The target is the coenzyme Q-binding protein COQ10 START domain-containing protein from a Pseudomonadota bacterium.

Target sequence: MQRLWVVLAALAFTATASEVKQASIQFVGKSYHYRFNLEIHAPVEAVRKVVTDYDNLDRINDDIVQSDVLERYDERRLRRRMWLKHCVFVFCFDLYFVEDVEHFDDGTITTTVVPELSNFRRGYSNWRIESISATTTRITVEAEQEPAFWIPPVIGPFIFKRAFLKEVRESGINIEREANRATPE

Starting minibinder: HVTLDTIRRAFAFKKDAMKKFAERELKRHGPTEETFAYIEDRAKRKDPKLGEIFAEMKEELKEQAAQ

Modelled complex:
């Protein structure tokens, strides 16, 4: 499935592809810190609906095995579950975590890992979803996570870096597709 | 280093996640043979262990849907 060469046959339609403006990941000790910036050709409200549809996030990221809401505390706070697999060739890492999510009036979303329900010792992310224009949205994400599982030196960070870069690009494409399905241009 | 408790927590997490997904699809699309086949095929594509977990719960879910 899914070779980039198959996607090359679709290059005739890249005029509507999202843009990855920045993406980086750094490993420091047992933690990693990542950030990325995406520009999505869709209105901010359509994009926000896609990325906050926590029961259906597997539609935007192939690494997501399962995503769902466990409990809603009020209109701004909820607890969610996420299960991802990062694989390169036959080597896979299972990432499973429960997070408390908070939405703020300025469009910021924060997440905090619940370590007793996760295979992470801690984690935090900050998401900003901002309108650039009536038809373009910027997503900025910064996160830090500390796995509670062993990451083999050298090969582990290589796998995580490849998965991160691939998934940022693919997520941008899929978010744009899903947001435009809900609000056709 | 992996402990027995770590393995138990991971399995419980995965089993509950699979059940929740299956229940949502059955509610959304109805408890038809087509829906069960879709759930099973998707589970196998995402993770062979999910396919095993679903196979173990499939008959119970069919009975629950028939009531």
């Amino acid at each position: 499935m899914q070779r980039l060469w198959v996607v090359l046959a679709a290059l005739a339609f890249t005029a509507t592809a999202s843009e990855v403006k920045q993406a980086s990941i750094q490993f420091v000790g047992k933690s990693y810190h990542y950030r990325f910036n995406l520009e999505i050709h869709a209105p901010v409200e359509a994009v926000r609906k896609v990325v906050t549809d926590y029961d259906n996030l597997d539609r935007i990221n192939d690494d997501i095995v399962q995503s769902d809401v466990l409990e809603r505390y009020d209109e701004r706070r909820l607890r969610r579950r996420m299960w991802l697999k990062h694989c390169v060739f036959v080597f896979c890492f299972d990432l499973y975590f429960v997070e408390d999510v908070e939405h703020f009036d300025d469009g910021t979303i924060t997440t905090t890992v619940v370590p007793e329900l996760s295979n992470f010792r801690r984690g935090y992310s900050n998401w900003r979803i901002e309108s650039i224009s009536a038809t373009t949205t910027r997503i900025t994400v910064e996160a830090e996570q500390e796995p509670a599982f062993w990451i083999p030196p050298v090969i582990g960070p290589f796998i995580f870096k490849r998965a991160f870069l691939k998934e940022v690009r693919e997520s941008g494409i899929n978010i744009e597709r899903e947001a435009n399905r809900a609000t056709p241009e | 280093h992996v402990t027995l408790d770590t393995i138990r927590r991971a399995f419980a997490f995965k089993k509950d996640a699979m059940k929740k997904f299956a229940e949502r699809e059955l509610k959304r699309h109805g408890p038809t043979e087509e829906t069960f086949a879709y759930i099973e095929d998707r589970a196998k594509r995402k993770d062979p262990k999910l396919g095993e977990i679903f196979a173990e719960m499939k008959e119970e879910l069919k009975e629950q849907a028939a009531q």

Every structure and outcome here reflects a computed picture of the interface, not an experiment.

## Candidate 1

L50E puts an acid in place of a leucine in binder helix 3. The starting design has no reliable placement on the target, so its contacts are unknown. Predicted binding is weaker. The variant also lacks a settled position, leaving no contacts to explain why.

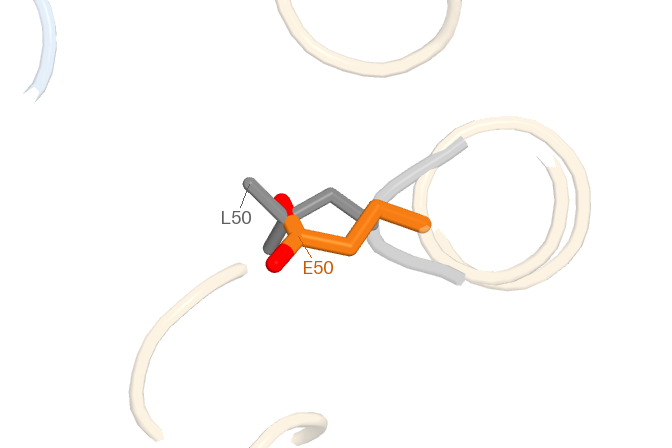
Binder replacement L50E, with the old side chain gray and the new one orange; target residues, blue in close-ups, are too distant to appear here. In every panel, a dashed line is a polar contact in that particular model; the description keeps to bonds found in a majority of the models.

## Candidate 2

D16L+L50K removes a charge from helix 1 of the starting design and adds one to helix 3. This pair is inferior by the score. Its placement stays uncertain, and neither replacement can be blamed alone.

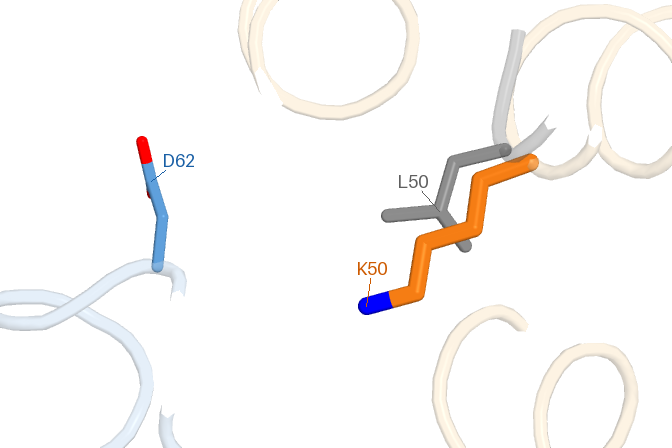
Binder replacement L50K with target D62.

## Candidate 3

D47N turns an acid in a binder loop into a neutral amide of similar size. The result is weaker predicted binding than the start, with no dependable interface to interpret.

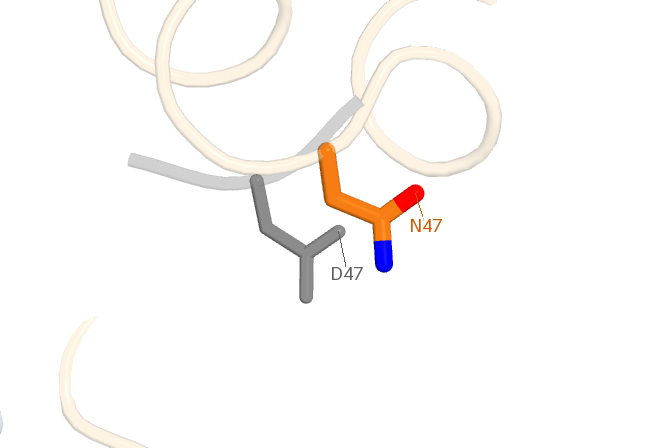
Binder replacement D47N, with no target residue near enough to draw.

## Candidate 4

F13I+K20E removes an aromatic ring and reverses a charge, both in binder helix 1. By the score, it is inferior to the start. How the chains meet remains unresolved.

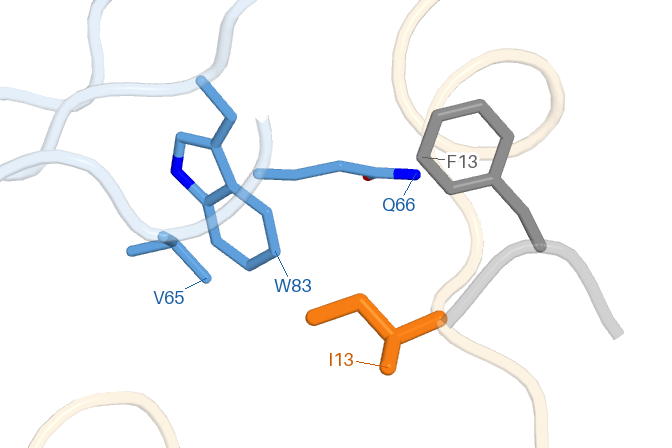
Binder replacement F13I with target V65, Q66 and W83.

## Candidate 5

D16N+R28Q exchanges two charged residues of binder helix 1 for amides. Predicted binding weakens, again without a trustworthy structure to suggest a cause.

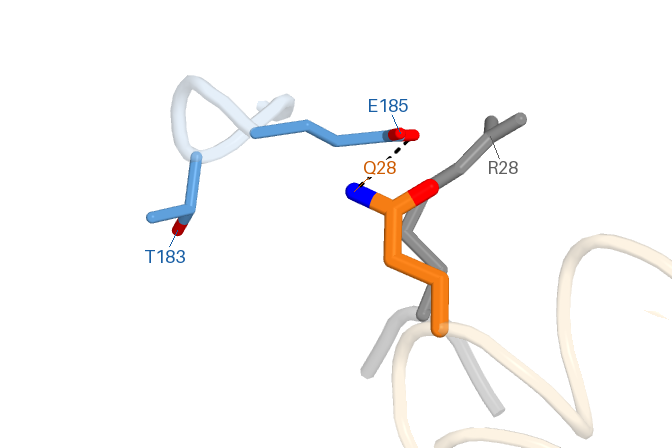
Binder replacement R28Q with target T183 and E185.

## Candidate 6

A17M+F21L+R42N reshapes two nonpolar side chains in binder helix 1 and removes a positive charge from helix 2. The combination is inferior by the score and finds no definite position. The start remains the best design so far.

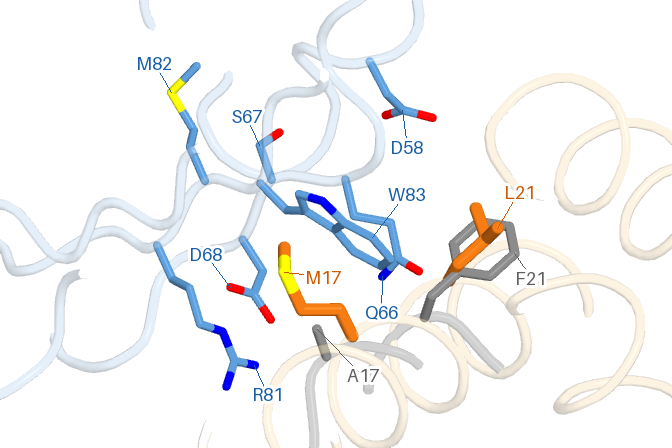
Binder replacements A17M+F21L with target D58, Q66, S67, D68, R81, M82 and W83.

## Candidate 7

K49E+L50F reverses a charge and introduces an aromatic ring at adjacent positions in binder helix 3. Predicted binding is far stronger, and both replacements are carried forward.

The binder now has a defined position. Its F50 rests against target V65, Q66 and W83, while its E49 lies near the like-charged target D94. A broad ring plausibly covers this patch of strand better than leucine or the charged residues tried earlier, though the paired change prevents crediting F50 alone.

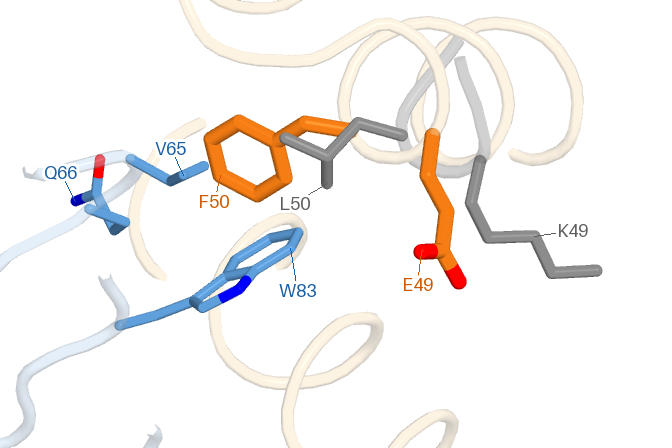
Binder replacements K49E+L50F with target V65, Q66 and W83.

## Candidate 8

D16E lengthens an acid in binder helix 1 that forms a salt bridge with target R81. The candidate is far inferior by the score to candidate 7, and its placement becomes uncertain. Since the charge is unchanged, the extra methylene probably spoils the local geometry.

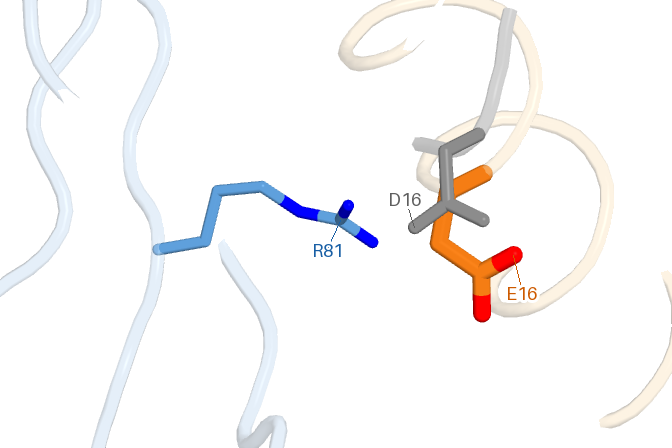
Binder replacement D16E with target R81.

## Candidate 9

A17R puts a long, positive side chain in binder helix 1, where alanine sits against target R81. Much weaker predicted binding follows, with no reliable arrangement of the chains. Crowding and repulsion between the two arginines are likely causes.

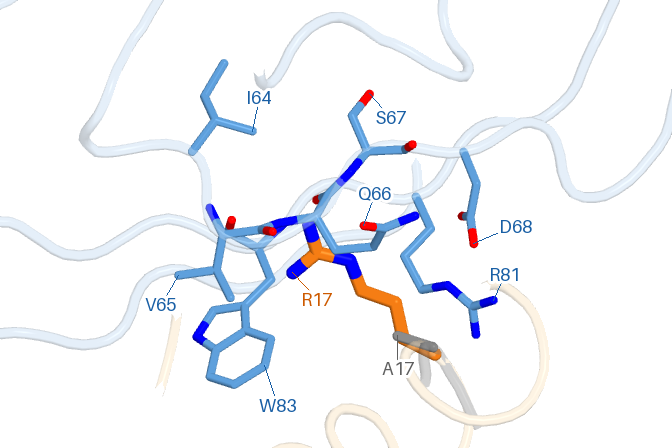
Binder replacement A17R, overlaid on the earlier complex, with target I64 through D68, R81 and W83.

## Candidate 10

K14S+R24E+F50M alters three binder contacts. K14 touches target W83 and pairs with target D94; R24 forms a salt bridge with target D55 and hydrogen-bonds to its backbone; F50 covers target V65, Q66 and W83.

By the score this is far inferior, and the binder loses its defined position. Removing one salt bridge, reversing the charge in another and giving up the ring could each contribute.

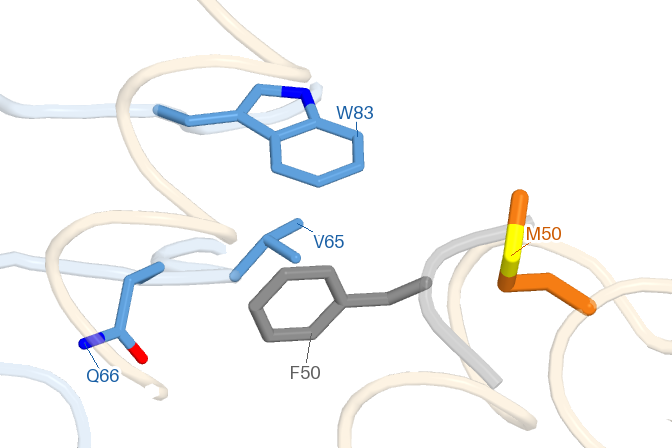
Binder replacement F50M, overlaid on the earlier complex, with target V65, Q66 and W83.

## Candidate 11

A10W+F21N changes binder helix 1, where A10 meets target Y96 and F21 meets target Q66. Predicted binding becomes much weaker, and new contacts cannot be assigned. Tryptophan may be too bulky for the alanine's space, or asparagine may fail to replace the ring's packing.

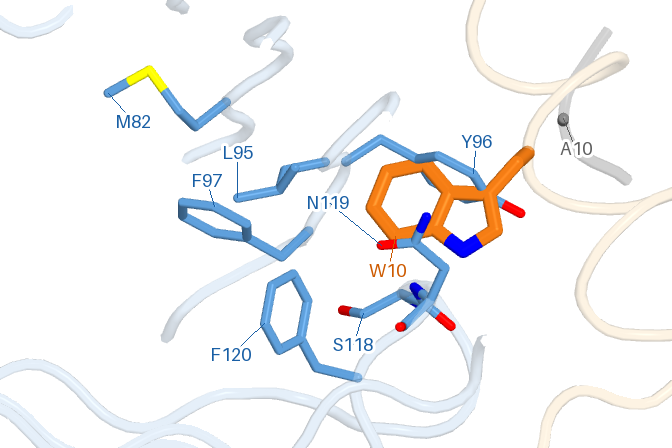
Binder replacement A10W, overlaid on the earlier complex, with target residues including M82, Y96 and F120.

## Candidate 12

R9E+D16E affects two residues of binder helix 1: R9 grazes target Y96, and D16 pairs with target R81. The candidate proves far inferior by the score and has no settled placement. D16E did this alone, so little can be concluded about R9E.

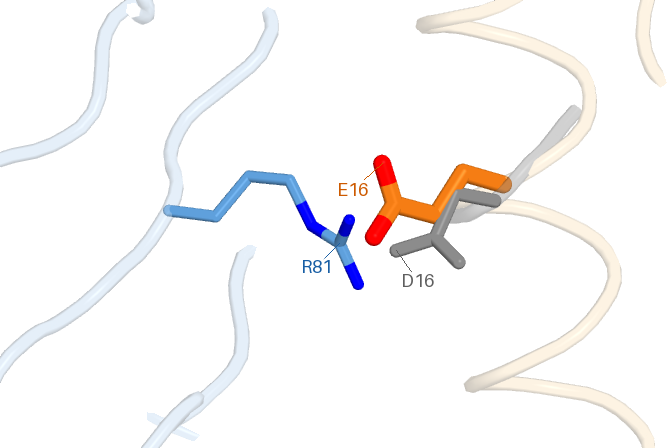
Binder replacement D16E, overlaid on the earlier complex, with target R81.

## Candidate 13

K20D puts a short acid in binder helix 1, where lysine hydrogen-bonds to the backbone of target V69. Predicted binding is stronger than for candidate 7, making this the best design so far.

Binder D20 lies against target R81 and forms a salt bridge with it, while binder D16 loses its own bridge to that arginine. Position 20 may simply be the better place from which to meet this charge.

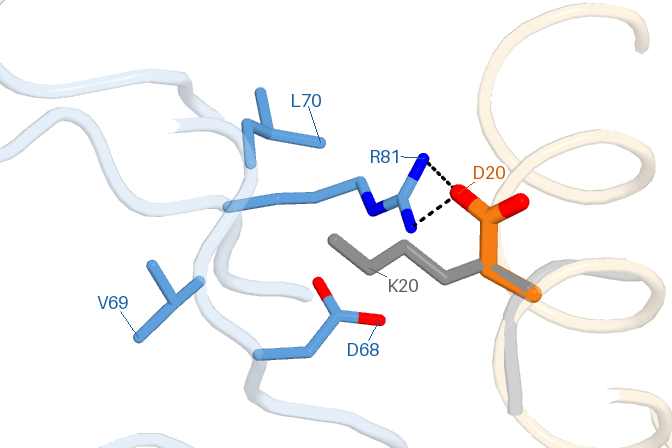
Binder replacement K20D with target D68, V69, L70 and R81.

## Candidate 14

F21Y+R24K makes two conservative changes in binder helix 1. F21 touches target Q66, and R24 lies against target D55 in a salt bridge. Compared with candidate 13, the pair is inferior by the score.

Binder Y21 keeps the contact, but K24 only brushes target D55. Binder R42 and K46 lose hydrogen bonds to the target backbone at V65 and I64, although K46 gains a salt bridge with target D58. Binder D47 also nears the like-charged target D94. Lysine may lack the reach of arginine, but the added hydroxyl could also cause these shifts.

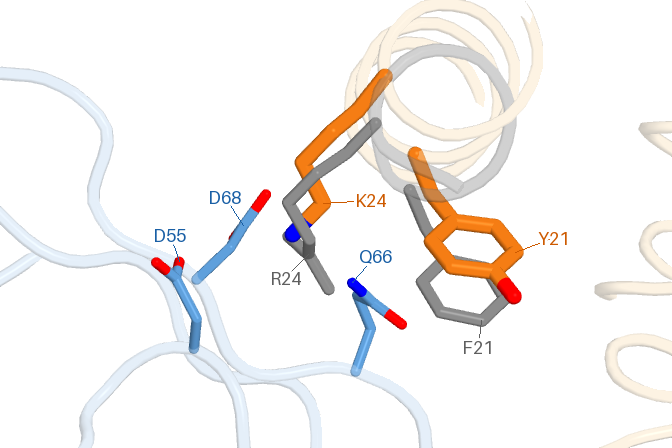
Binder replacements F21Y+R24K with target D55, Q66 and D68.

## Candidate 15

A10K replaces the small helix 1 residue that touches target Y96. Predicted binding is weaker, so candidate 13 stays.

Binder K10 retains that contact and adds a salt bridge with target D94. Elsewhere, binder R24 switches its bridge from target D55 to D68, and binder D47 replaces E49 as the acid near target D94. A long side chain here seems to shift the interface at a cost that the new bridge does not repay.

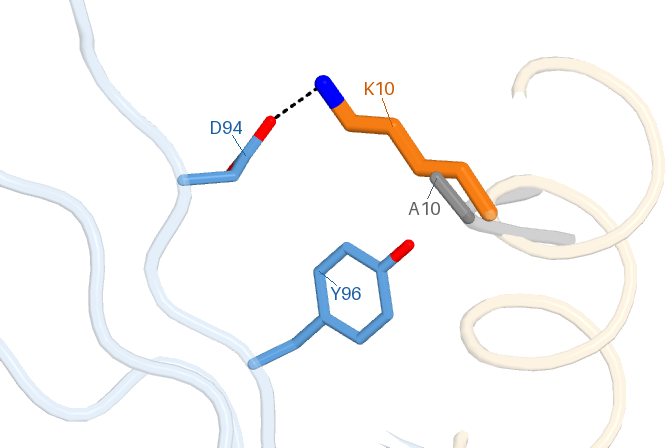
Binder replacement A10K with target D94 and Y96.

## Candidate 16

D20E extends the helix 1 acid that rests against target R81 and pairs with its charge. The score marks this as far inferior. Binder E20 makes only glancing contact with target D68 and R81, and the salt bridge is gone. As at binder position 16, the shorter acid appears to place its carboxylate better.

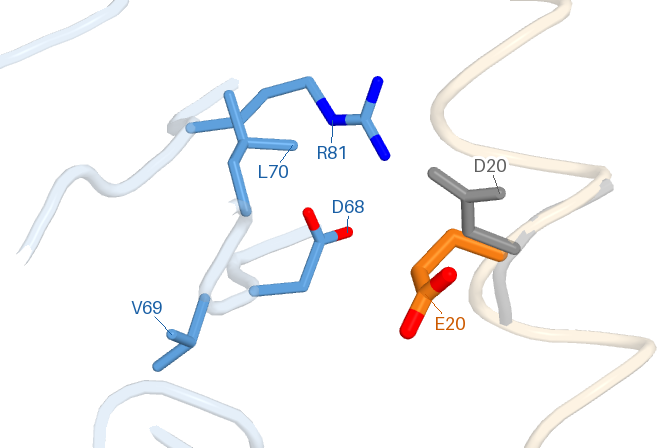
Binder replacement D20E with target D68, V69, L70 and R81.

## Candidate 17

L4I+R9E+R28K changes the binder's N-terminal loop and two helix 1 positions. Neither L4 nor R28 touches the target consistently, and R9 only skims target Y96 and E116. Predicted binding is stronger than for candidate 13, and all three replacements are kept.

Binder I4 nestles against target Y96, L117, S118 and N119, with a backbone-to-backbone hydrogen bond to S118. Binder V2 makes a similar bond to target E116, and binder T3 meets target P115 and R121. Binder E9 and K28 have no lasting contacts.

Engaging the loop plausibly outweighs the losses: binder K14's bridge to target D94, and the packing of binder F13 and D20 against target M82 and R81, respectively. Which replacement brings this about is not established.

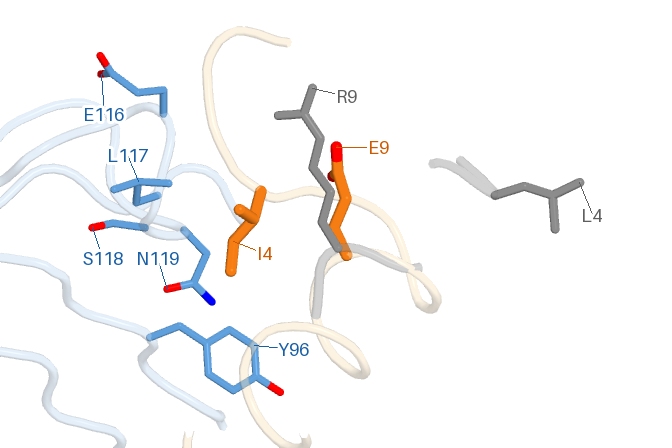
Binder replacements L4I+R9E with target Y96, E116, L117, S118 and N119.

## The resulting design

Candidate 17 is the best overall, carrying L4I+R9E+K20D+R28K+K49E+L50F. It is far superior to the start by the score, and its interface is predicted with confidence.

Final sequence: HVTIDTIREAFAFKKDAMKDFAERELKKHGPTEETFAYIEDRAKRKDPEFGEIFAEMKEELKEQAAQ

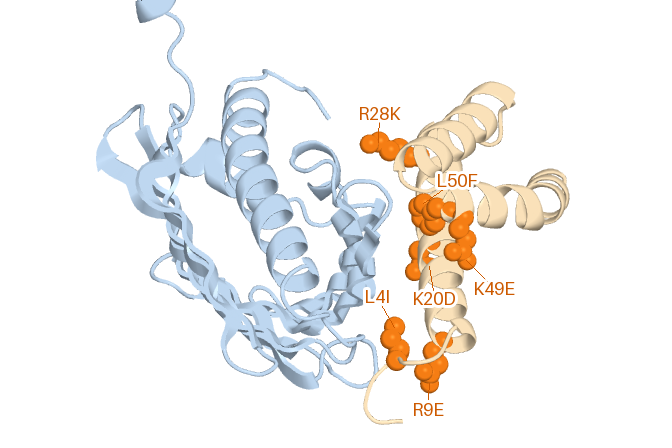
The whole final complex, with the target pale blue, the binder pale orange and side chains that differ from the start as orange spheres.

The predictions favor aromatic packing on the target's strands. Binder F50 covers target V65, Q66 and W83, binder F13 meets target R81, W83 and Y96, and binder F21 touches target Q66. Alanines at binder positions 10 and 17 suit the close approach to target Y96 and R81. Nonpolar I4 and the binder's N-terminal backbone extend the interface along the target loop around S118.

Around this core, the favored design has a short acid at binder position 20 for target R81 and arginines at 24 and 42 for target D55 and D58. Binder D47 pairs with target K85, while binder K14 and K46 hydrogen-bond to target Y96 and the I64 backbone, respectively. Several of these roles rest on modelled contacts rather than isolated replacements.

The predictions argue against long side chains at binder positions 10 and 17, glutamate at 16 or 20 and, more tentatively, a charge at 50 or the loss of arginine at 24. Near target R81, they favor matching side-chain length as well as charge.